The binder in this run covers one face of a short helix, along with the loops at either end, on a PepSY domain-containing protein from the Rhizobium/Agrobacterium group. That face sets small alanines and a valine beside a glutamate and a lysine. Every structure and binding effect described here is a computed prediction, and none has been measured.

Target sequence: MFKTALAGALTLAALSSLALSSPALADDDNAACTKEPKAKWMTTEAISAKAVAAGYKDVKKVKVEGTCYEVYAKTAKNERAEVVMNPMTGDVVKVETSE

Starting binder, an 81-residue miniprotein of three helices: SEEELKKFLKQTIIFQKFQIEMNLIALELMKKKSKNPLQELDKIFQKRKSEISPYLSPEFKQAVEQFMNELYVAVYKLQNQ

In silico complex, binder last:
Amino acid sequence: MFKTALAGALTLAALSSLALSSPALADDDNAACTKEPKAKWMTTEAISAKAVAAGYKDVKKVKVEGTCYEVYAKTAKNERAEVVMNPMTGDVVKVETSE
Amino acid sequence: SEEELKKFLKQTIIFQKFQIEMNLIALELMKKKSKNPLQELDKIFQKRKSEISPYLSPEFKQAVEQFMNELYVAVYKLQNQ
Repeated sequence: MFKTALAGALTLAALSSLALSSPALADDDNAACTKEPKAKWMTTEAISAKAVAAGYKDVKKVKVEGTCYEVYAKTAKNERAEVVMNPMTGDVVKVETSE
Repeated sequence: SEEELKKFLKQTIIFQKFQIEMNLIALELMKKKSKNPLQELDKIFQKRKSEISPYLSPEFKQAVEQFMNELYVAVYKLQNQ
């Protein structure tokens, strides 16, 4: 009943993709980025957009590396960067740069 | 309960106003040809998120993040056209 007032919040649903009942793998305490299964990860396009939001440019590719995305891009100074990002949040975890 | 409904409606209004605001800011950033409109949008979002988060349930906080992810993809695609 009160949840049907979610109609206003259903503009959410137009944007929200999936309900998720996280099949949380609580036993993986050593995950570098996330314990969530890859099915719940944001898309590589979404992680690329997050990398650009963080100030990187020229995203060349996105690679899965363990529990993380590794984004190959350039810094604002045109240095090559390998940007390790959390696939659930898009947070930058580590950056390795080279000229 | 009536209090739960009022709380829910207030959060819905906060979220809808936030969506409109972010959409308008994204459009303005694209129009003025900002060098990195996604980065500017993200700075504004982080500030607005800190302002509204204390008033939002976990479900609405997640909805905020999901909305912004979709907006970022939309802006990213437009930048690459």

Each step makes a few swaps in the baseline, the best design so far. Residues belong to the binder unless marked as the target's.

## Step 1: Positions 5 and 31

Would Leu5 to Phe and Lys31 to Glu be expected to raise or lower binding?

Result: Lower it, by prediction. Neither first-helix position touches the target steadily, before or after. The binder shifts and Asn36 loses its hydrogen bond to the backbone of target Val52, suggesting an indirect cost. The starting design remains the baseline.

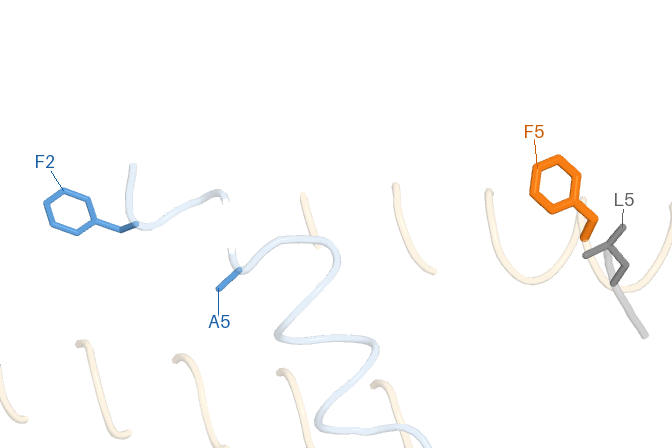
Leu5 to Phe near target Phe2 and Ala5, with the old side chain gray, the new one orange and target residues blue. Here and below, any dashes link polar atoms that lie close in one sampled model; only those that persist from model to model count as bonds in the text.

## Step 2: Positions 53, 59 and 68

Are Ser53 to Leu, Glu59 to Gln and Met68 to Gln a help, a hindrance or neither?

Result: A predicted help, and all three enter the baseline. Only Gln68, on the third helix, gains a contact, settling against target Lys50 as Tyr72 leaves it. A polar amide plausibly suits lysine better than methionine does, though the credit belongs to the trio.

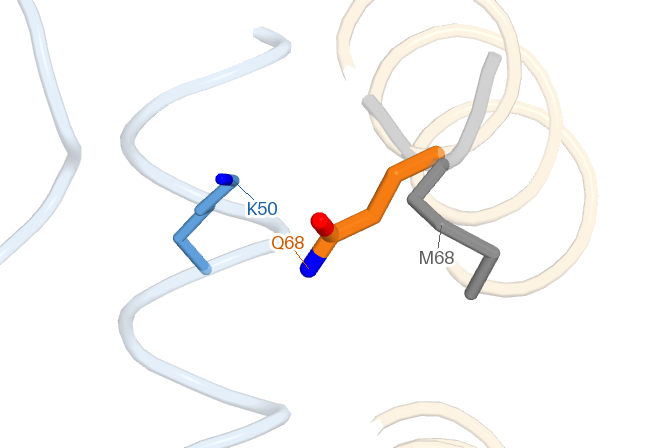
Met68 to Gln beside target Lys50.

## Step 3: Positions 38, 76 and 77

Do Leu38 to Asp, Tyr76 to Leu and Lys77 to Tyr push predicted affinity up or down?

Result: Far down, by prediction, with no dependable binding position left. In the baseline, Leu38 and Tyr76 both cover target Ala49 and Val52, while Lys77 forms a salt bridge with target Glu45. The swaps put charge on a greasy patch, shrink its cover and remove an ion pair, any of which could hurt. None is kept.

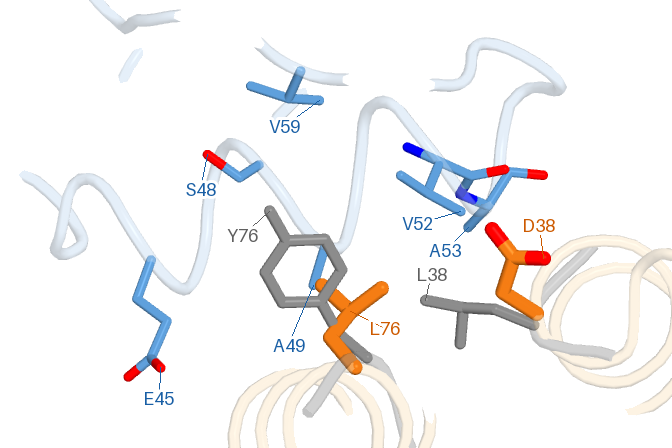
Tyr76 to Leu and Leu38 to Asp, overlaid on the baseline pose near target Ser48, Ala49, Val52 and Ala53.

## Step 4: Positions 42 and 68

Do Asp42 to Val and Gln68 to Glu raise, lower or preserve modelled binding?

Result: They lower predicted binding sharply and are discarded. Val42, on the second helix, still meets target Ala53, but Leu38 and Gln39 slip off it, with Gln39 moving to target Val52 and Tyr56. Glu68 loses touch with target Lys50 despite their opposite charges.

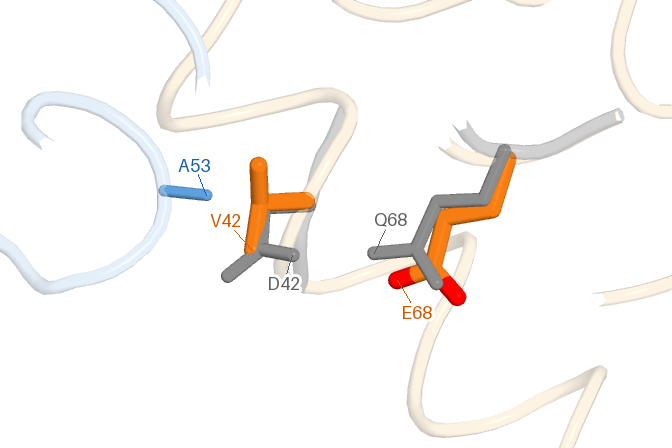
Asp42 to Val beside target Ala53 and Gln68 to Glu, with the old binder overlaid on the new pose.

## Step 5: Positions 39, 68 and 69

With Gln39 to Arg, Gln68 to Tyr and Asn69 to Phe, would the binder be expected to lose grip?

Result: Yes, its modelled grip loosens drastically, leaving its placement uncertain. Baseline Gln39 lies against target Ala53 and Gly55, while Gln68 and, faintly, Asn69 meet target Lys50. Three larger side chains may crowd these spots. The baseline stands.

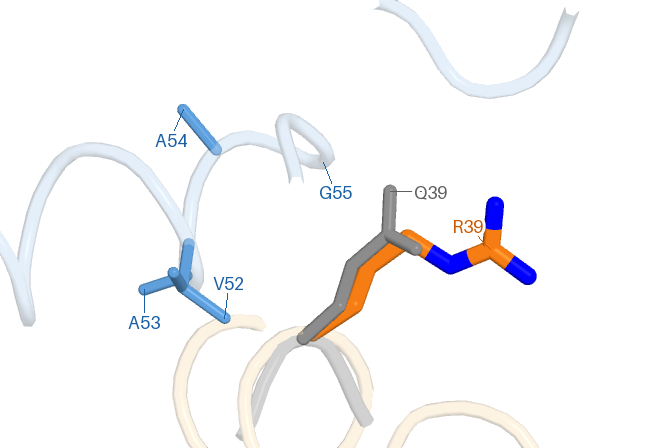
Gln39 to Arg, overlaid on the baseline pose near target Val52 through Gly55.

## Step 6: Positions 5, 36 and 73

Are Leu5 to Phe, Asn36 to Lys and Val73 to Ala predicted to raise or lower binding?

Result: Neither; computed binding stays about level, so the baseline holds. Phe5 makes no steady contact, and Lys36 gives up the loop's hydrogen bond to target Val52. Ala73 keeps valine's contacts with target Glu45 and Ala46. Elsewhere, Asn69 reaches target Met42 and Tyr76 leaves target Glu45.

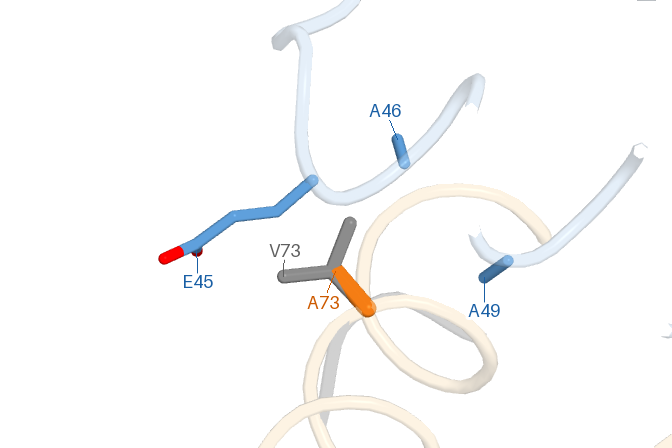
Val73 to Ala near target Glu45, Ala46 and Ala49, with the old binder overlaid on the new pose.

## Step 7: Positions 68, 73 and 79

What is the verdict on Gln68 to Asn, Val73 to Tyr and Gln79 to Leu: help, hindrance or neither?

Result: A major predicted hindrance, with no convincing complex, so all are dropped. Position 73 sits against target Glu45 and Ala46, where a tyrosine ring may not fit. The shorter Asn68 might also fall short of target Lys50. Baseline Gln79 only grazes target Val52.

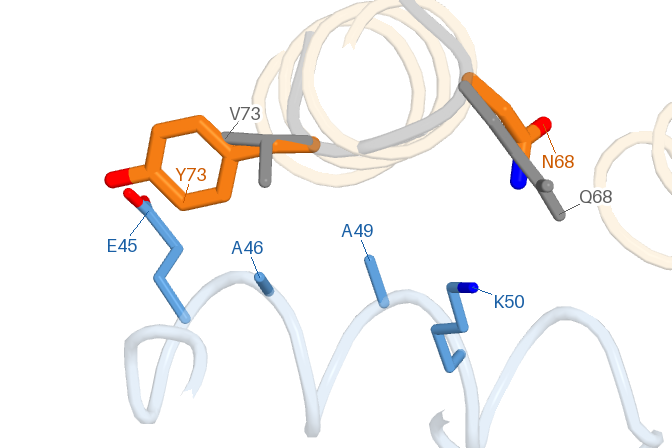
Val73 to Tyr and Gln68 to Asn, overlaid on the baseline pose near target Glu45, Ala46, Ala49 and Lys50.

## Step 8: Positions 73 and 79

Do Val73 to Ala and Gln79 to Leu move computed affinity up or down?

Result: Up, by prediction, and both join the baseline. Ala73 holds target Glu45 and Ala46, while Leu79 makes no steady contact. Asn69 gains target Met42, although Tyr76 leaves target Glu45 and Lys77 loses its salt bridge. Alanine may let the helix seat differently, but it came with no net gain in step 6, so the pair shares the credit.

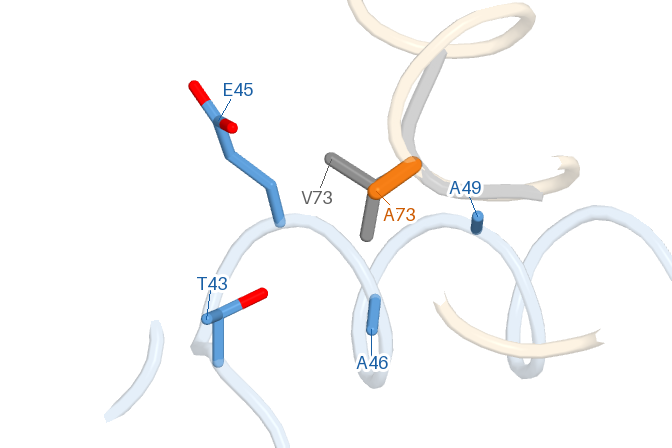
Val73 to Ala near target Thr43, Glu45, Ala46 and Ala49, with the old binder overlaid on the new pose.

## Step 9: Positions 42, 66 and 73

Is predicted binding raised, lowered or preserved by Asp42 to Val, Gln66 to Lys and Ala73 to Val?

Result: Greatly lowered in the model, which finds no reliable pose. Gln66 has no steady contact to lose, and earlier baselines accommodated Val73. Suspicion therefore falls on Val42, facing target Ala53 and shared with step 4. Nothing carries forward.

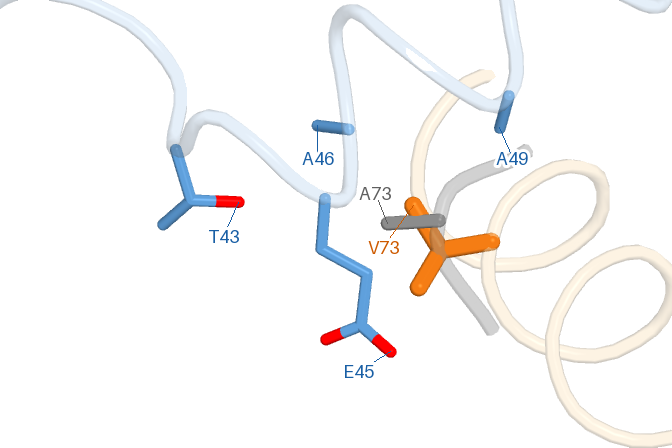
Ala73 to Val near target Thr43, Glu45, Ala46 and Ala49.

## Step 10: Positions 69 and 77

Would Asn69 to Ile and Lys77 to Ala be expected to cost the binder grip?

Result: Yes, its predicted grip loosens, and both are set aside. Ile69 still touches target Met42 but cannot make asparagine's hydrogen bond to target Lys50. Ala77 hardly reaches target Glu45. New hydrogen bonds from Asn36 and Gln68 apparently fail to compensate.

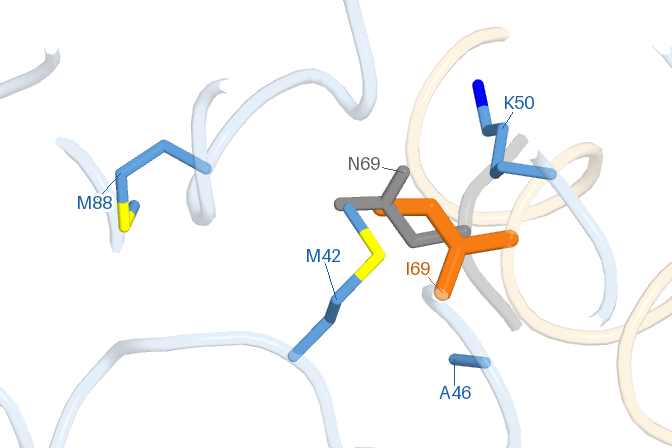
Asn69 to Ile among target Met42, Ala46, Lys50 and Met88.

## Step 11: Positions 59, 62 and 66

Would Gln59 to His, Gln62 to Asn and Gln66 to Asn be expected to raise or lower binding?

Result: Neither; predicted binding barely changes, and the baseline stays. These conservative swaps fall early in the third helix, where neither old nor new side chains engage the target steadily.

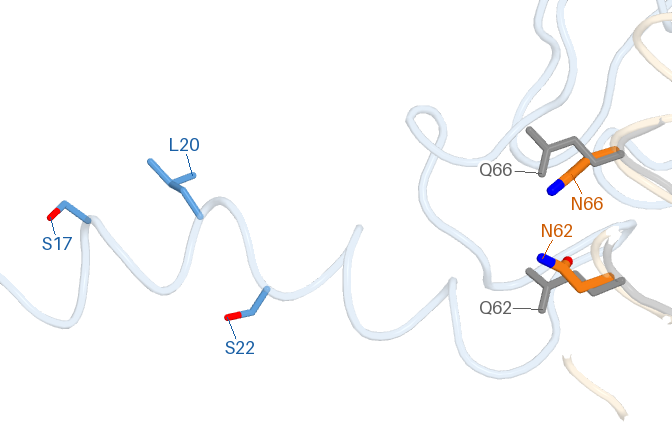
Gln66 to Asn and Gln62 to Asn near target Ser17, Leu20 and Ser22.

## Step 12: Positions 27, 63 and 72

Do Leu27 to Val, Ala63 to Val and Tyr72 to Thr help, hinder or do neither?

Result: They hinder predicted binding badly and are rejected. Tyr72 rests on target Ala53, whereas the smaller threonine only brushes target Ala46 and Ala49. Gln68 also loses target Lys50. Val27 and Val63 pick up target Leu6 and Leu18, respectively, which seems a poor trade.

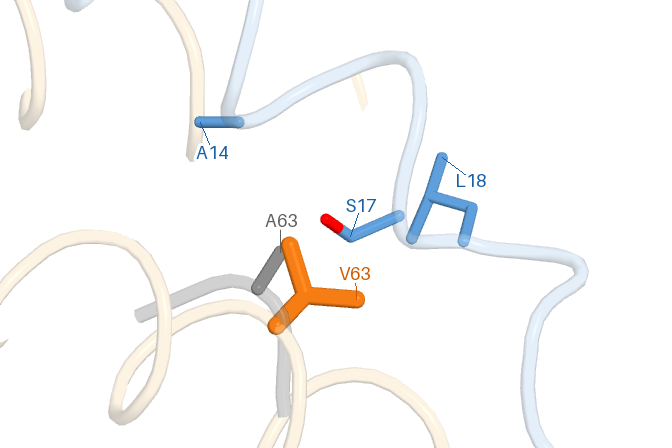
Ala63 to Val near target Ala14, Ser17 and Leu18.

## Step 13: Positions 42, 69 and 78

Which way do Asp42 to Ala, Asn69 to Arg and Leu78 to Gly push predicted affinity?

Result: Steeply down in the model, with no trustworthy pose, so none stays. Arg69 could repel target Lys50, asparagine's hydrogen-bond partner. Ala42 trims a side chain touching target Ala53, and Gly78, at a position without steady contact, may weaken the helix.

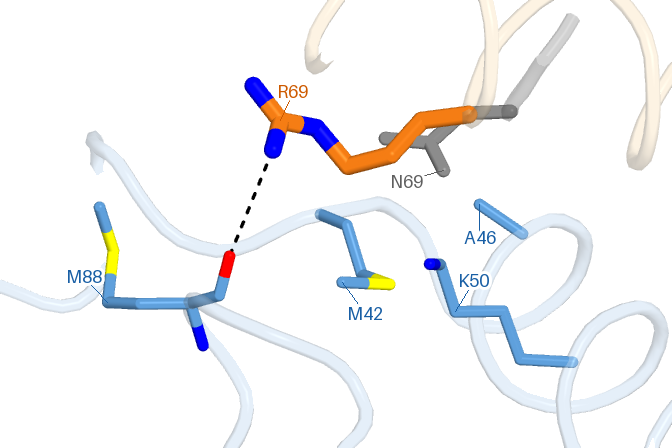
Asn69 to Arg among target Met42, Ala46, Lys50 and Met88.

## Step 14: Positions 39, 66 and 69

Do Gln39 to Glu, Gln66 to Lys and Asn69 to Val raise, lower or preserve computed binding?

Result: They lower it greatly, by prediction, and the binder has no clear seat. Glu39 brings charge to the spot beside target Ala53 and Gly55, and Val69 cannot hydrogen-bond to target Lys50. Lys66 also appeared in step 9, so it remains a suspect. All are dropped.

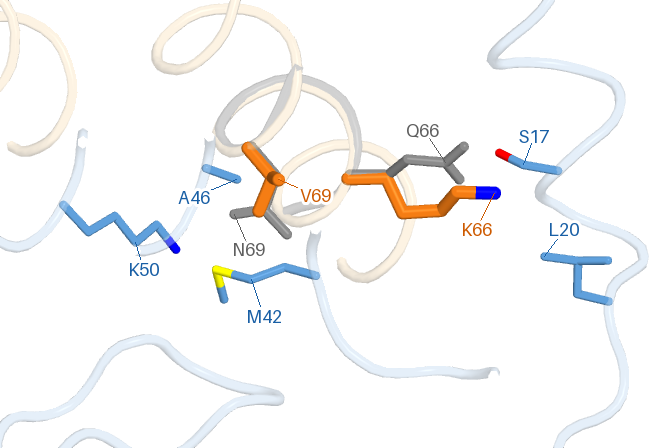
Asn69 to Val and Gln66 to Lys, overlaid on the baseline pose near target Ser17, Leu20, Met42 and Lys50.

## Step 15: Positions 16 and 68

Is a variant with Gln16 to Glu and Gln68 to Glu predicted to lose grip?

Result: No, its modelled grip stays about the same, and the baseline is unchanged. Glu68 forms a salt bridge with target Lys50, but Asn69 loses its hydrogen bond there, perhaps cancelling the gain. Glu16 gives up a faint touch on target Leu12. Glu68 is tolerable here, which points again to Val42 in step 4.

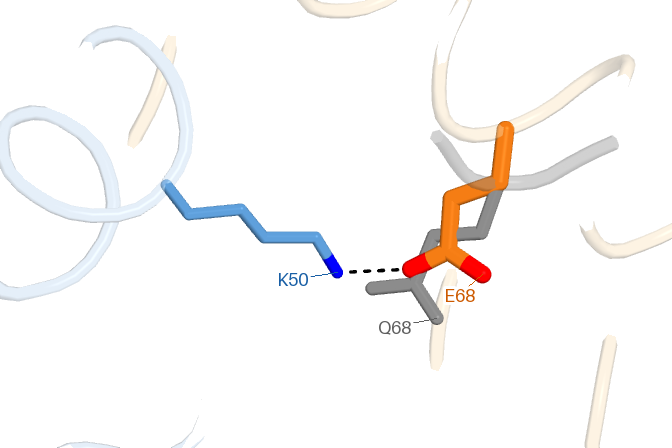
Gln68 to Glu beside target Lys50.

## Step 16: Positions 15 and 23

Do Phe15 to Met and Asn23 to Ser raise or lower predicted binding?

Result: Neither; modelled binding is about the same, and they are not kept. Both first-helix positions lack steady target contacts before and after, which fits the flat outcome.

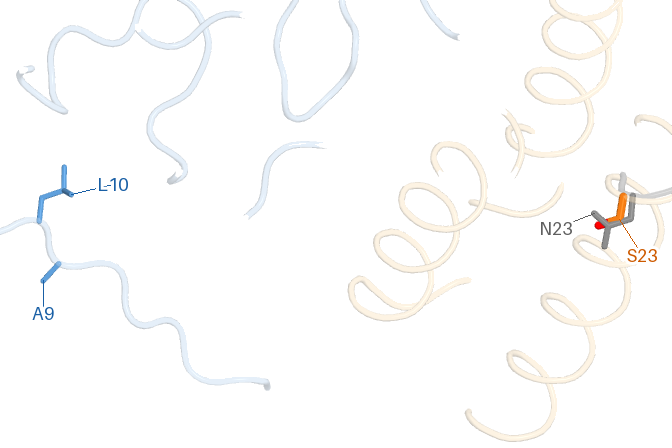
Asn23 to Ser near target Ala9 and Leu10.

## Step 17: Positions 42 and 59

Are Asp42 to Val and Gln59 to Ser a help, a hindrance or neither?

Result: A severe predicted hindrance, with no credible pose, so both go. Position 59 makes no steady contact and has tolerated Glu, Gln and His, making Val42 the likelier cause. Branched valine may strain the second helix, though aspartate's simple contact with target Ala53 doesn't explain the preference.

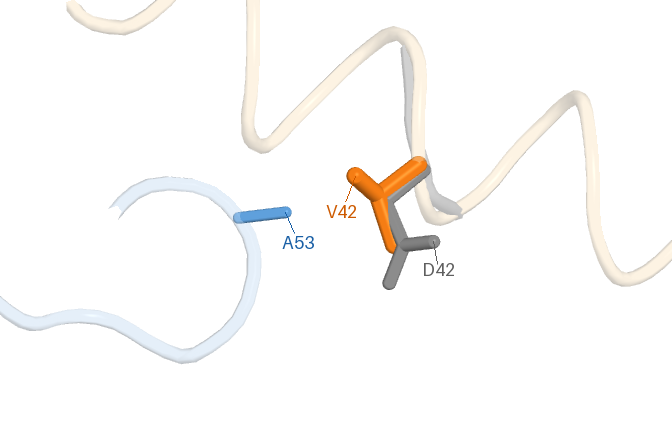
Asp42 to Val, overlaid on the baseline pose beside target Ala53.

## Step 18: Positions 8, 66 and 72

Do Phe8 to Tyr, Gln66 to Gly and Tyr72 to Lys send modelled affinity up or down?

Result: Far down, by prediction, with the binding position unresolved. Lys72 replaces the ring on target Ala53 with a flexible, charged chain. Phe8 and Gln66 have no steady target contacts, but glycine could destabilize the third helix. These are discarded.

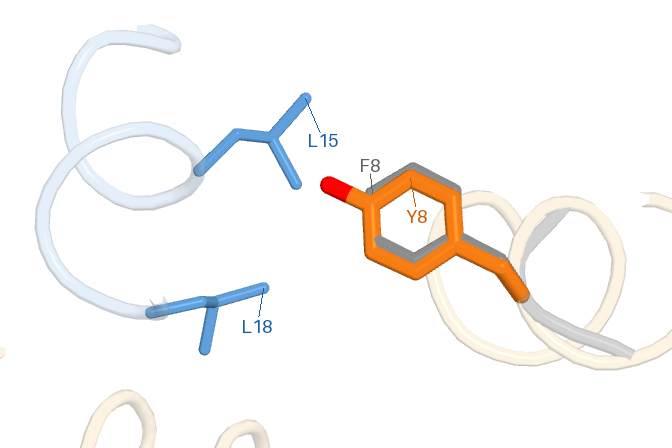
Phe8 to Tyr, overlaid on the baseline pose near target Leu15 and Leu18.

## What this target wants

The best design comes from step 8 and carries Ser53 to Leu, Glu59 to Gln, Met68 to Gln, Val73 to Ala and Gln79 to Leu. It is predicted to bind far better than the start, with a confidently modelled interface.

Final binder: SEEELKKFLKQTIIFQKFQIEMNLIALELMKKKSKNPLQELDKIFQKRKSEILPYLSPQFKQAVEQFQNELYAAVYKLLNQ

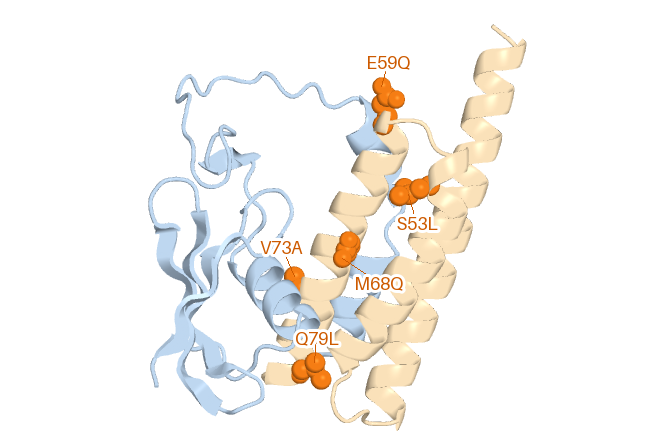
The final complex, with the target pale blue, the binder pale orange and changed side chains as orange spheres.

The predictions favor hydrophobic and aromatic cover from the second and third helices: Leu38 and Tyr76 over target Ala49 and Val52, and Tyr72 on target Ala53. Beside these, they favor neutral Gln39 against target Ala53 and Gly55, and Asp42 against target Ala53.

Target Lys50 appears to suit polar partners: Gln or Glu at 68, and Asn69, which also touches target Met42. Near target Glu45 and Ala46, the favored arrangement is a small residue at 73 and a long, positive Lys77.

No swap was tested alone, so individual preferences remain inferences. Still, the predictions argue against charge at 38 or 39, valine or alanine at 42, hydrophobic or positive residues at 69, bulk at 73, glycine in the third helix, and giving up either interface tyrosine.